# Side-chain swaps in a minibinder against a glutamine amidotransferase domain-containing protein

The target, a bacterial glutamine amidotransferase domain-containing protein, had the sequence: MALMAEVVQIGIFGDYNPASPTLPAIEKSIQHAATALNISAEAKWVPTDSLIGPDLENKLEAFDGLWAAPASPYKSFDGMLRGIEFARRRDWPFVGT

The starting design, a 65-residue minibinder, had the sequence: MSELEKKYKKLSKEYEELIKNFKKKYKDKDVPEIVLQLNESKDEKKVAAQLIFIQYGKEVIEANQ

Here is the predicted structure of the unmutated complex.
Amino acid sequence: MALMAEVVQIGIFGDYNPASPTLPAIEKSIQHAATALNISAEAKWVPTDSLIGPDLENKLEAFDGLWAAPASPYKSFDGMLRGIEFARRRDWPFVGT
Amino acid sequence: MSELEKKYKKLSKEYEELIKNFKKKYKDKDVPEIVLQLNESKDEKKVAAQLIFIQYGKEVIEANQ
């Protein structure tokens, strides 16, 4: 029994690094929580350097929740900060770890 | 009130009590920083996203007990 029919879209601010276990752990954590609630969710990576441009608002508005990944270094620390600022200014569901 | 909103209210309250009791019992343990800006929303998908994040927070607290 699904609590809602639509798939929840979650954007994860972070830069893929095949040597880091952090990225798969975040995706697994989201799926575990969503399954416990019987909610379908998709997680997508938002590279930090993609958050510099003028289309930040349009990109992030496509997500229902936002998650700032804890692992540095980031390709763009400024991009990460802009993403976090968006979530706080716009009152978007947000996790900062 | 939708089923989603009812579950949101229940889980939000449970999480607040869990984090409060966890900090009281484990004074010298770092609590993972889960910043939940829990505002009322008419958007059911955002409510669902908040629920997922609250559930994650509960799972983190439970794993550290």
């Amino acid at each position: 029994m699904a609590l809602m029919a639509e798939v929840v879209q979650i954007g994860i601010f972070g830069d893929y690094n095949p040597a880091s276990p952090t990225l798969p752990a975040i995706e697994k954590s989201i799926q575990h929580a969503a399954t416990a609630l019987n909610i379908s969710a998709e997680a997508k990576w938002v590279p930090t350097d993609s958050l510099i441009g003028p289309d930040l608002e349009n990109k992030l508005e496509a997500f229902d929740g936002l998650w700032a990944a804890p692992a540095s270094p980031y390709k763009s620390f400024d991009g990460m900060l802009r993403g976090i600022e968006f979530a706080r200014r716009r009152d978007w569901p947000f996790v900062g770890t | 009130m939708s089923e989603l909103e009812k579950k949101y209210k229940k889980l939000s309250k449970e999480y607040e009590e869990l984090i409060k009791n966890f900090k009281k019992k484990y004074k010298d343990k770092d609590v993972p920083e889960i910043v939940l800006q829990l505002n009322e929303s008419k958007d059911e998908k955002k409510v669902a996203a908040q629920l997922i994040f609250i559930q994650y927070g509960k799972e983190v607290i439970e794993a550290n007990q």

The site on the target combined a helical face, running from Ser29 to Leu37, with strand residues including Val8, Ile10, Trp67 and Phe94, and loop residues including Leu3, Asp64 and Pro93. The binder met this largely hydrophobic surface mainly through its second helix. All structures and outcomes below were computed, and no binding was measured.

## 1. Glu5→Gln

When Glu5→Gln was modeled, the complex was stabilized, and this mutant became the best design so far. The swap removed a negative charge from the binder's first helix, but neither side chain held a steady contact with the target. Elsewhere, binder Ile52 lost its packing on target Ile39. The contacts did not explain the gain.

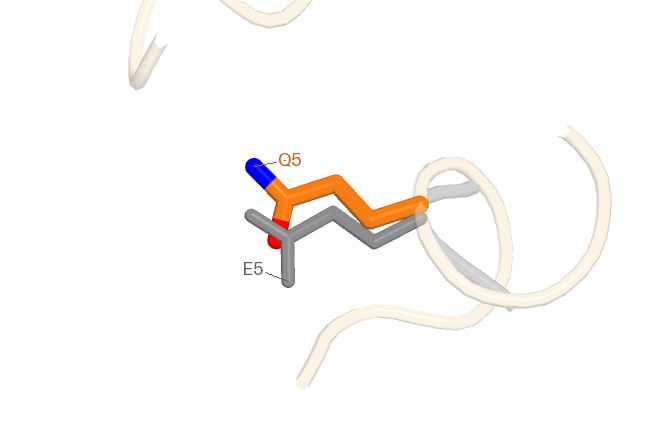
Glu5→Gln, with the old side chain in gray and the new in orange; target residues, blue in the close-ups, are too distant to appear here. Each close-up shows one of several predicted models, with close polar atoms joined by dashes; the text goes by what most predictions agree on, which may be fewer bonds.

## 2. Lys46→Leu + Phe53→Pro

The Lys46→Leu + Phe53→Pro mutant was predicted to perform worse than the best design so far. Both positions lay in the second helix. Phe53 had filled a pocket formed by target Ile10, Gly65, Leu66, Trp67, Pro93, Phe94 and Val95, whereas proline, which also tends to disrupt helices, reached only Val95. Leu46 kept target Pro93 but lost Asp64 and Trp92. Either swap could have contributed.

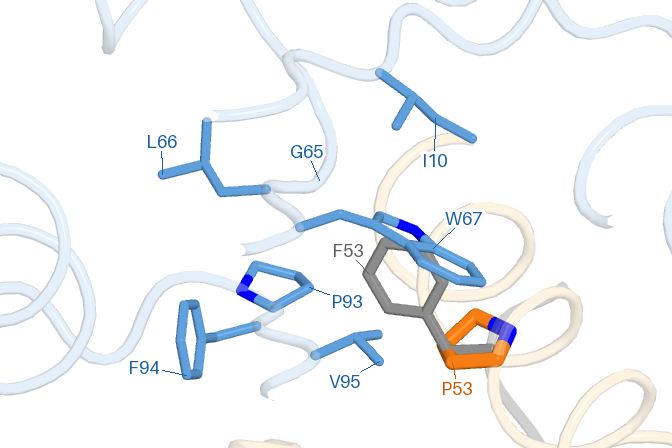
Phe53→Pro among target Ile10, Trp67, Pro93, Phe94 and Val95.

## 3. Glu33→Asp + Ile54→Leu

Glu33→Asp + Ile54→Leu left the design a stronger predicted binder, and both swaps were carried forward. In a binder loop, Glu33 had formed a backbone hydrogen bond with target Gly96, while Asp33 only grazed Gly96 and Thr97. Helical position 54 had no steady target contact in either form.

Elsewhere, binder Leu4, Leu51 and Tyr56 gained packing on target Met4, Ile39 and Thr97, respectively, and binder Ala49 left target Pro93. A small reseating of the binder may have helped, though neither swap could be credited alone.

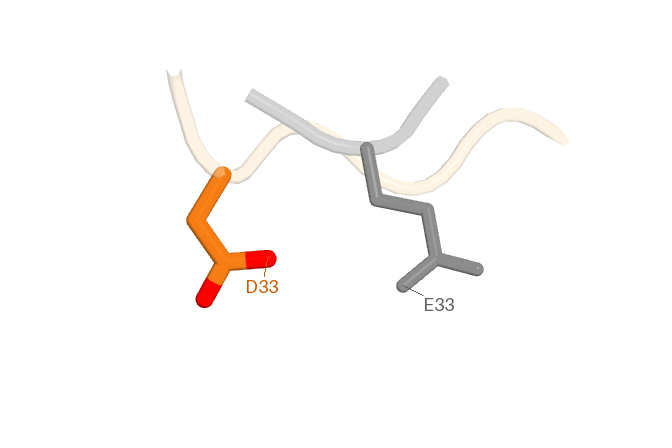
Glu33→Asp, with the old binder laid onto the new pose and no target residue near enough to draw.

## 4. Leu4→Ala + Gln37→Glu

In terms of predicted binding, Leu4→Ala + Gln37→Glu was neither a gain nor a loss, and it was not kept. Alanine gave up the first helix's packing on target Leu3 and Met4. In the binder's strand, Glu37 traded hydrogen bonds to the backbone of target Ala87 and Trp92 for a salt bridge with Arg88, while keeping its backbone pairing with Phe94. The changes may have been minor, or may have offset each other.

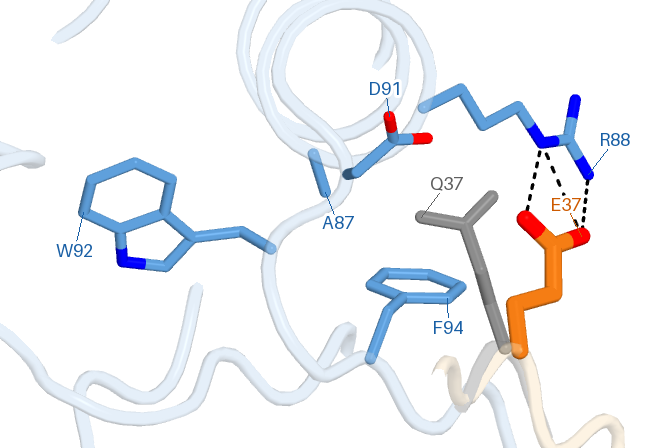
Gln37→Glu beside target Ala87, Arg88, Trp92 and Phe94.

## 5. Lys7→Arg

Introducing Lys7→Arg held predicted binding steady, so the best design so far stood. Both residues packed from the first helix against target Leu3. Their long, partly aliphatic side chains presumably served this contact equally well.

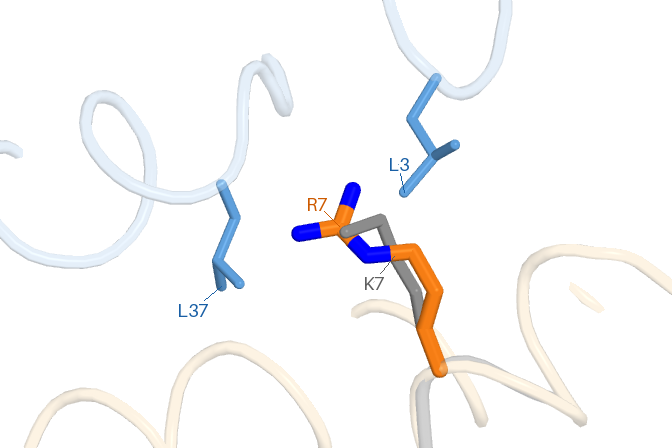
Lys7→Arg with target Leu3 and Leu37.

## 6. Asp33→Thr + Lys46→Val

With Asp33→Thr + Lys46→Val, the design was likely a poorer binder, according to the prediction. Thr33 brushed target Gly96 and Thr97 much as aspartate had. Val46, like the earlier leucine, retained target Pro93 but lost Asp64 and Trp92. Lysine's reach and its positive charge near Asp64 plausibly suited this position, although neither replacement was tested alone.

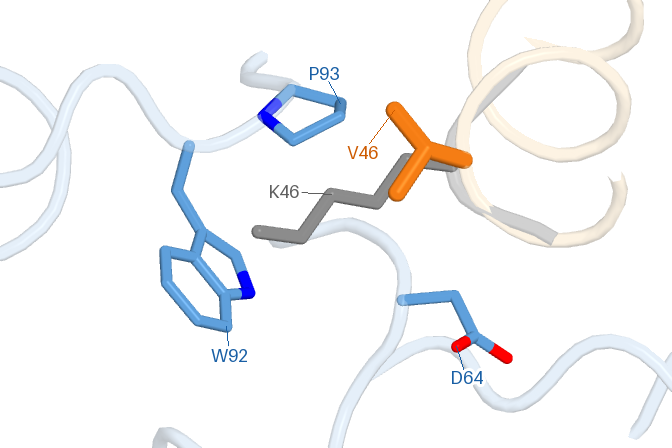
Lys46→Val beside target Asp64, Trp92 and Pro93.

## 7. Leu4→Lys + Leu11→Tyr + Lys45→His

When Leu4→Lys + Leu11→Tyr + Lys45→His was modeled, the complex was greatly destabilized. Lys45, in the second helix, had formed a salt bridge with target Asp64 and a hydrogen bond to the backbone of Val7. The shorter, mostly uncharged histidine lost both, though it hydrogen-bonded to target Glu6.

In the first helix, Lys4 lost target Leu3 and Met4, while Tyr11 packed more fully on target Leu37. Since losing the Leu4 contacts had been tolerated in the alanine mutant, position 45 was a plausible but unproven source of the damage.

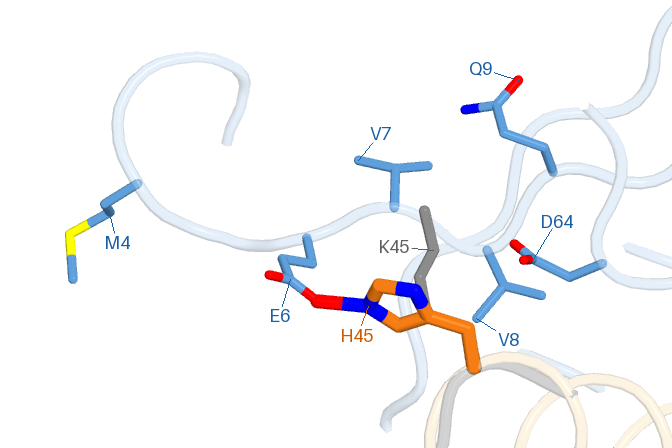
Lys45→His near target Glu6, Val7 and Asp64.

## 8. Leu51→Glu + Gln55→Glu

The Leu51→Glu + Gln55→Glu mutant was predicted to perform far worse than the best design so far. Leu51 had packed on target Ile39, but glutamate only skimmed Leu37 and Ile39. One helical turn away, Glu55 kept target Ala33 and Leu37 but lost Ala36. The binder's first helix also lost its hold on target Leu3 and Met4. Placing neighboring negative charges against a nonpolar surface probably carried a desolvation cost that nothing there could repay.

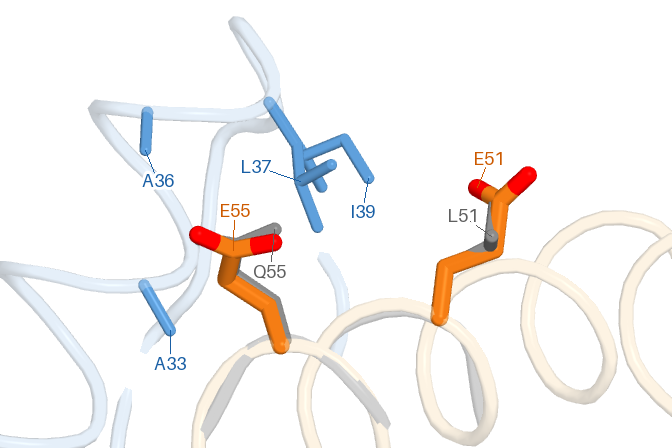
Leu51→Glu + Gln55→Glu facing target Ala33, Ala36, Leu37 and Ile39.

## 9. Leu4→Met + Tyr56→Asn

Leu4→Met + Tyr56→Asn left the design a much weaker predicted binder. The mutant could not be placed reliably on the target, so its contacts were unknown. Beforehand, Leu4 had rested on target Leu3 and Met4, and Tyr56, in the second helix, on target Ser29, Trp67 and Thr97. Exchanging that broad aromatic ring for a small amide seemed a likelier cause than the conservative swap at position 4.

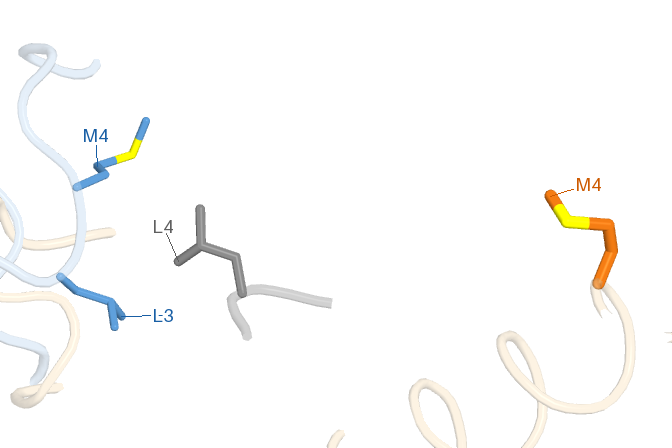
Leu4→Met beside target Leu3 and Met4, with the mutant laid onto the earlier design's pose.

## 10. Leu38→Ile + Phe53→Glu

In terms of predicted binding, Leu38→Ile + Phe53→Glu was a step backward. Loop residue 38 lost only a marginal contact with target Phe94. Glu53 still lay against target Trp67, Pro93, Phe94 and Val95, and hydrogen-bonded to the Phe94 backbone, but no longer reached Ile10, Gly65 or Leu66. That bond apparently did not make up for a charged side chain in a partly vacated hydrophobic pocket.

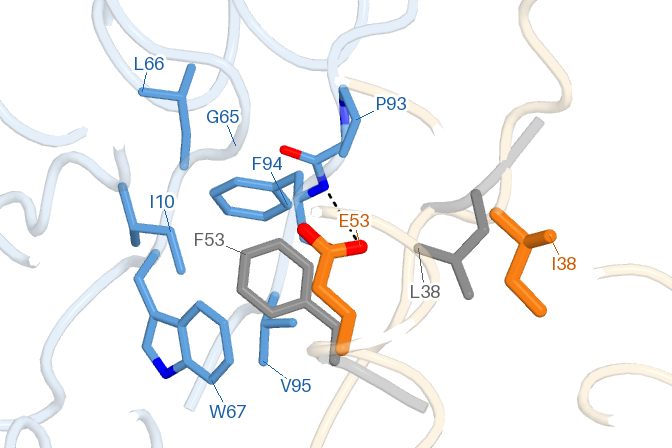
Leu38→Ile + Phe53→Glu with target Ile10, Leu66, Trp67, Phe94 and Val95.

## 11. Tyr8→Phe + Lys27→Pro

Introducing Tyr8→Phe + Lys27→Pro tightened predicted binding, and this mutant became the best design so far. Neither position, one in the first helix and one in a loop, had a steady target contact before or after. Removing a hydroxyl or stiffening the loop might have favored the binder's own fold, but the interface offered no explanation.

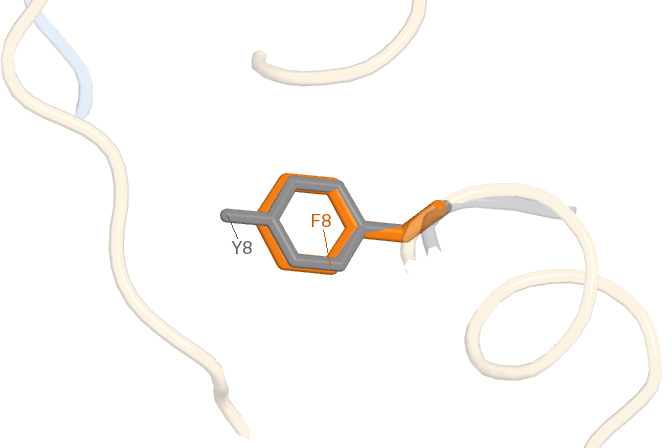
Tyr8→Phe, with no target residue within drawing distance.

## 12. Leu11→Phe + Phe53→Leu

The computed result for Leu11→Phe + Phe53→Leu pointed to a poorer binder. Phe11 packed on target Leu37, which leucine had only grazed. Leu53 retained target Trp67, Pro93, Phe94 and Val95 but, like glutamate, fell short of Ile10, Gly65 and Leu66. This suggested that hydrophobicity alone was insufficient at position 53, though the accompanying swap may also have mattered.

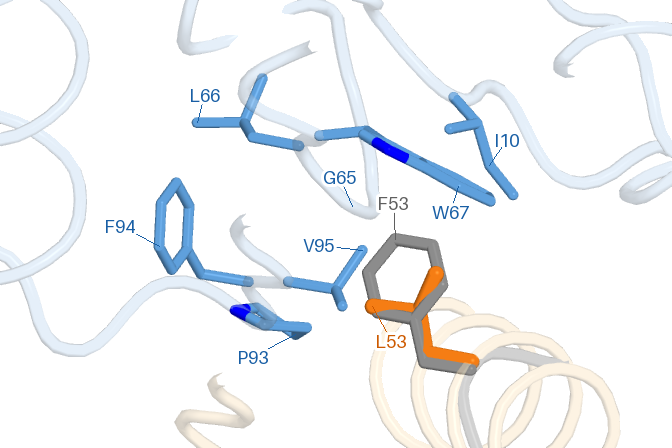
Phe53→Leu amid target Ile10, Gly65, Leu66, Trp67 and Phe94.

## 13. Phe53→Val

When Phe53→Val was modeled, the complex was strongly destabilized. Valine touched only target Trp67 and Val95, leaving most of the pocket unfilled, and binder Tyr56 slipped off target Thr97. As a lone swap, this tied the loss directly to position 53. Lost packing was the probable reason, although it did not explain why the proline mutant, with even less contact, had suffered less.

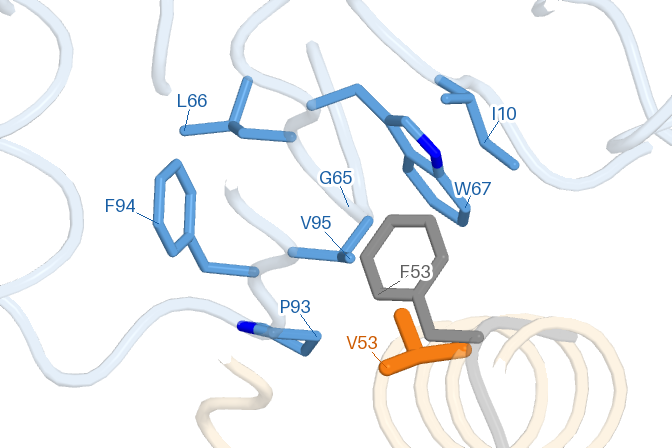
Phe53→Val with target Ile10, Trp67, Pro93, Phe94 and Val95.

## 14. Asp33→Gly + Gln37→Ser

Against the target, the Asp33→Gly + Gln37→Ser mutant was predicted to do worse than the best design so far. Gly33 made only glancing contact with target Val95, Gly96 and Thr97. Ser37 touched target Pro93 and hydrogen-bonded to the Phe94 backbone, but lost glutamine's bonds to Ala87 and Trp92 and its packing on Phe94. Either the short serine or a more flexible loop could have been responsible.

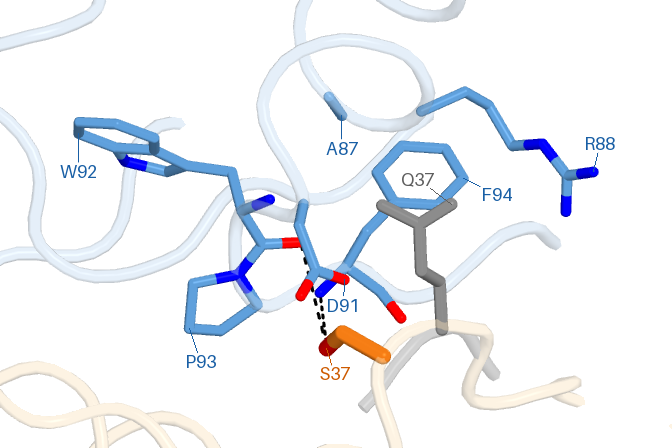
Gln37→Ser near target Ala87, Trp92, Pro93 and Phe94.

## 15. Gly57→Ala

Gly57→Ala left the design an equally good predicted binder and was not retained. Neither residue made steady contact with the target from this position in the second helix. Alanine generally favors helices more than glycine does, but no benefit was apparent here.

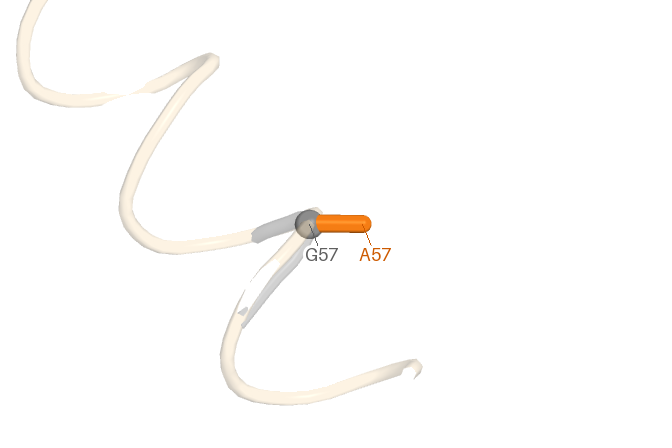
Gly57→Ala, with no target residue close enough to show.

## 16. Asp33→Gly + Leu51→Ile

For predicted binding, Asp33→Gly + Leu51→Ile was a setback. Gly33 again only brushed target Gly96 and Thr97. The β-branched Ile51 packed on target Leu37 in place of Ile39, and binder Gln55 lost target Ala36. Altered packing may have hurt, but glycine at position 33 had also appeared in an earlier weakened mutant, so the cause remained open.

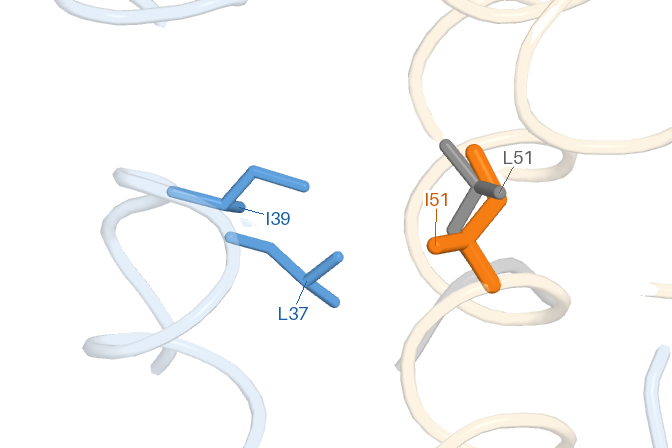
Leu51→Ile beside target Leu37 and Ile39.

## 17. Asp30→Pro + Gln37→Met + Ser41→Thr

Introducing Asp30→Pro + Gln37→Met + Ser41→Thr gave tighter predicted binding, and all three swaps were carried forward. Loop positions 30 and 41 had no steady target contact in either form. Met37 gave up glutamine's hydrogen bonds to target Ala87 and Trp92, but packed on Ala87, Arg88 and Phe94 and preserved the backbone pairing with Phe94. A long, nonpolar side chain may have suited this surface, though the loop swaps could equally have helped by shaping the binder.

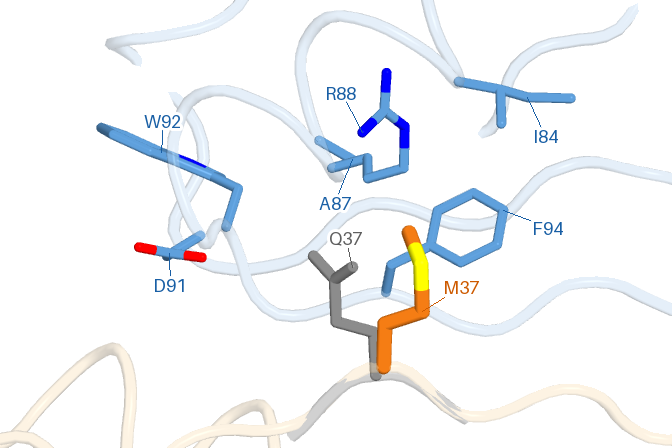
Gln37→Met among target Ile84, Ala87, Arg88, Trp92 and Phe94.

## 18. Glu59→Asp

With Glu59→Asp, the binder was predicted to be on par with the best design so far, and the swap was not kept. Both carboxylates hydrogen-bonded from the second helix to target His32, so this contact appeared to tolerate a shorter side chain.

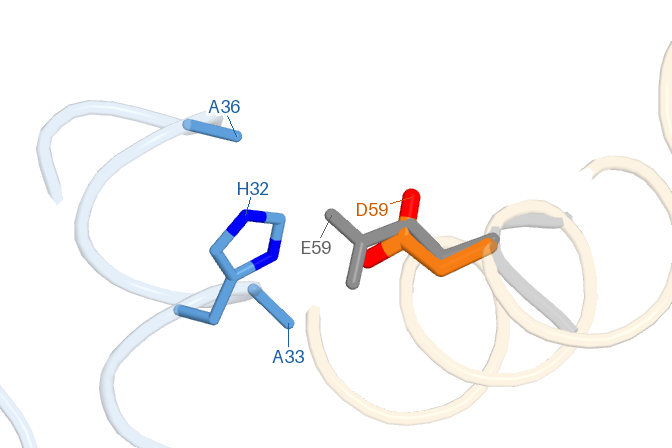
Glu59→Asp beside target His32, Ala33 and Ala36.

## 19. Leu36→Asn + Phe53→Trp

When Leu36→Asn + Phe53→Trp was modeled, the complex was severely destabilized. Trp53 kept all of phenylalanine's pocket contacts and added target Ile30. In the strand, however, Asn36 lost leucine's packing on target Val95, and the backbone hydrogen bonds from binder Val35 and Met37 to target Gly96 and Phe94 disappeared. The polar asparagine may have unsettled the strand, or the bulkier ring may have pushed it away; the two could not be separated.

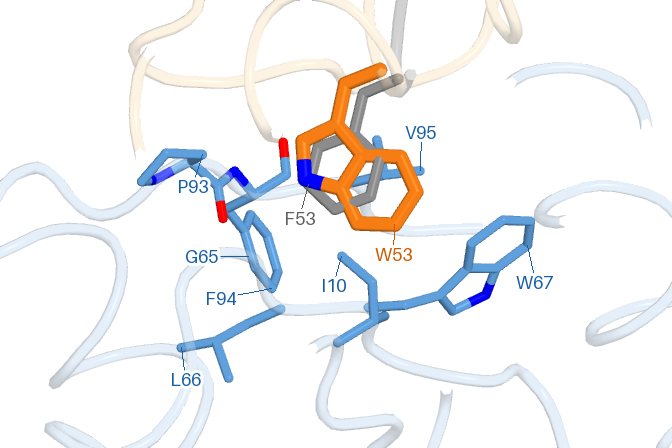
Phe53→Trp among target Ile10, Ile30, Leu66, Trp67, Phe94 and Val95.

## The best design and what the target favored

The best design overall was mutant 17, which was predicted to bind far better than the starting design, with a confidently modeled interface. It carried Glu5→Gln + Tyr8→Phe + Lys27→Pro + Asp30→Pro + Glu33→Asp + Gln37→Met + Ser41→Thr + Ile54→Leu.

Its sequence was: MSELQKKFKKLSKEYEELIKNFKKKYPDKPVPDIVLMLNETKDEKKVAAQLIFLQYGKEVIEANQ

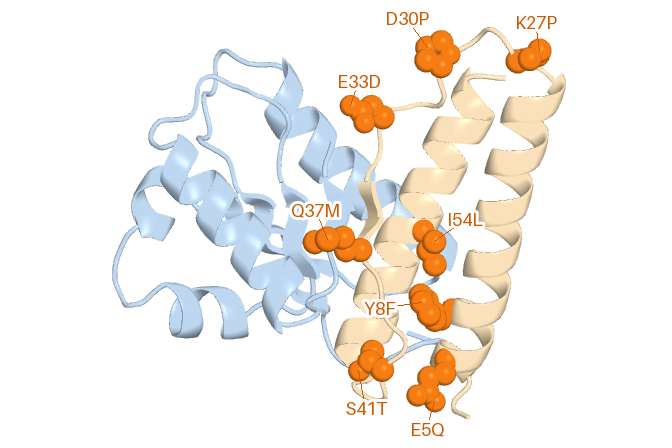
The final complex, with the target in pale blue, the binder in pale orange and side chains that differ from the start as orange spheres.

The predictions favored a binder whose second helix placed phenylalanine at position 53, spanning the target pocket from Ile10 and Leu66 to Phe94 and Val95. Around it, they favored the aromatic Tyr56 against target Trp67, and the uncharged Leu51 and Gln55 against the patch around target Leu37 and Ile39. Long, positive side chains at binder positions 45 and 46 suited the region of target Asp64, while either acidic residue served at position 59, opposite target His32. Alongside the helix, the preferred binder strand paired with target Phe94 and Gly96 and presented the nonpolar Leu36 and Met37. Apart from those at positions 53 and 59, these preferences were inferred from combined swaps.

The predictions argued against shrinking or charging position 53, shortening the lysines at 45 and 46, placing acids on the nonpolar patch, removing the ring at 56, or disturbing the strand pairing. Most retained swaps lay outside direct contact with the target, so the computed results favored preserving this interface while refining the binder around it.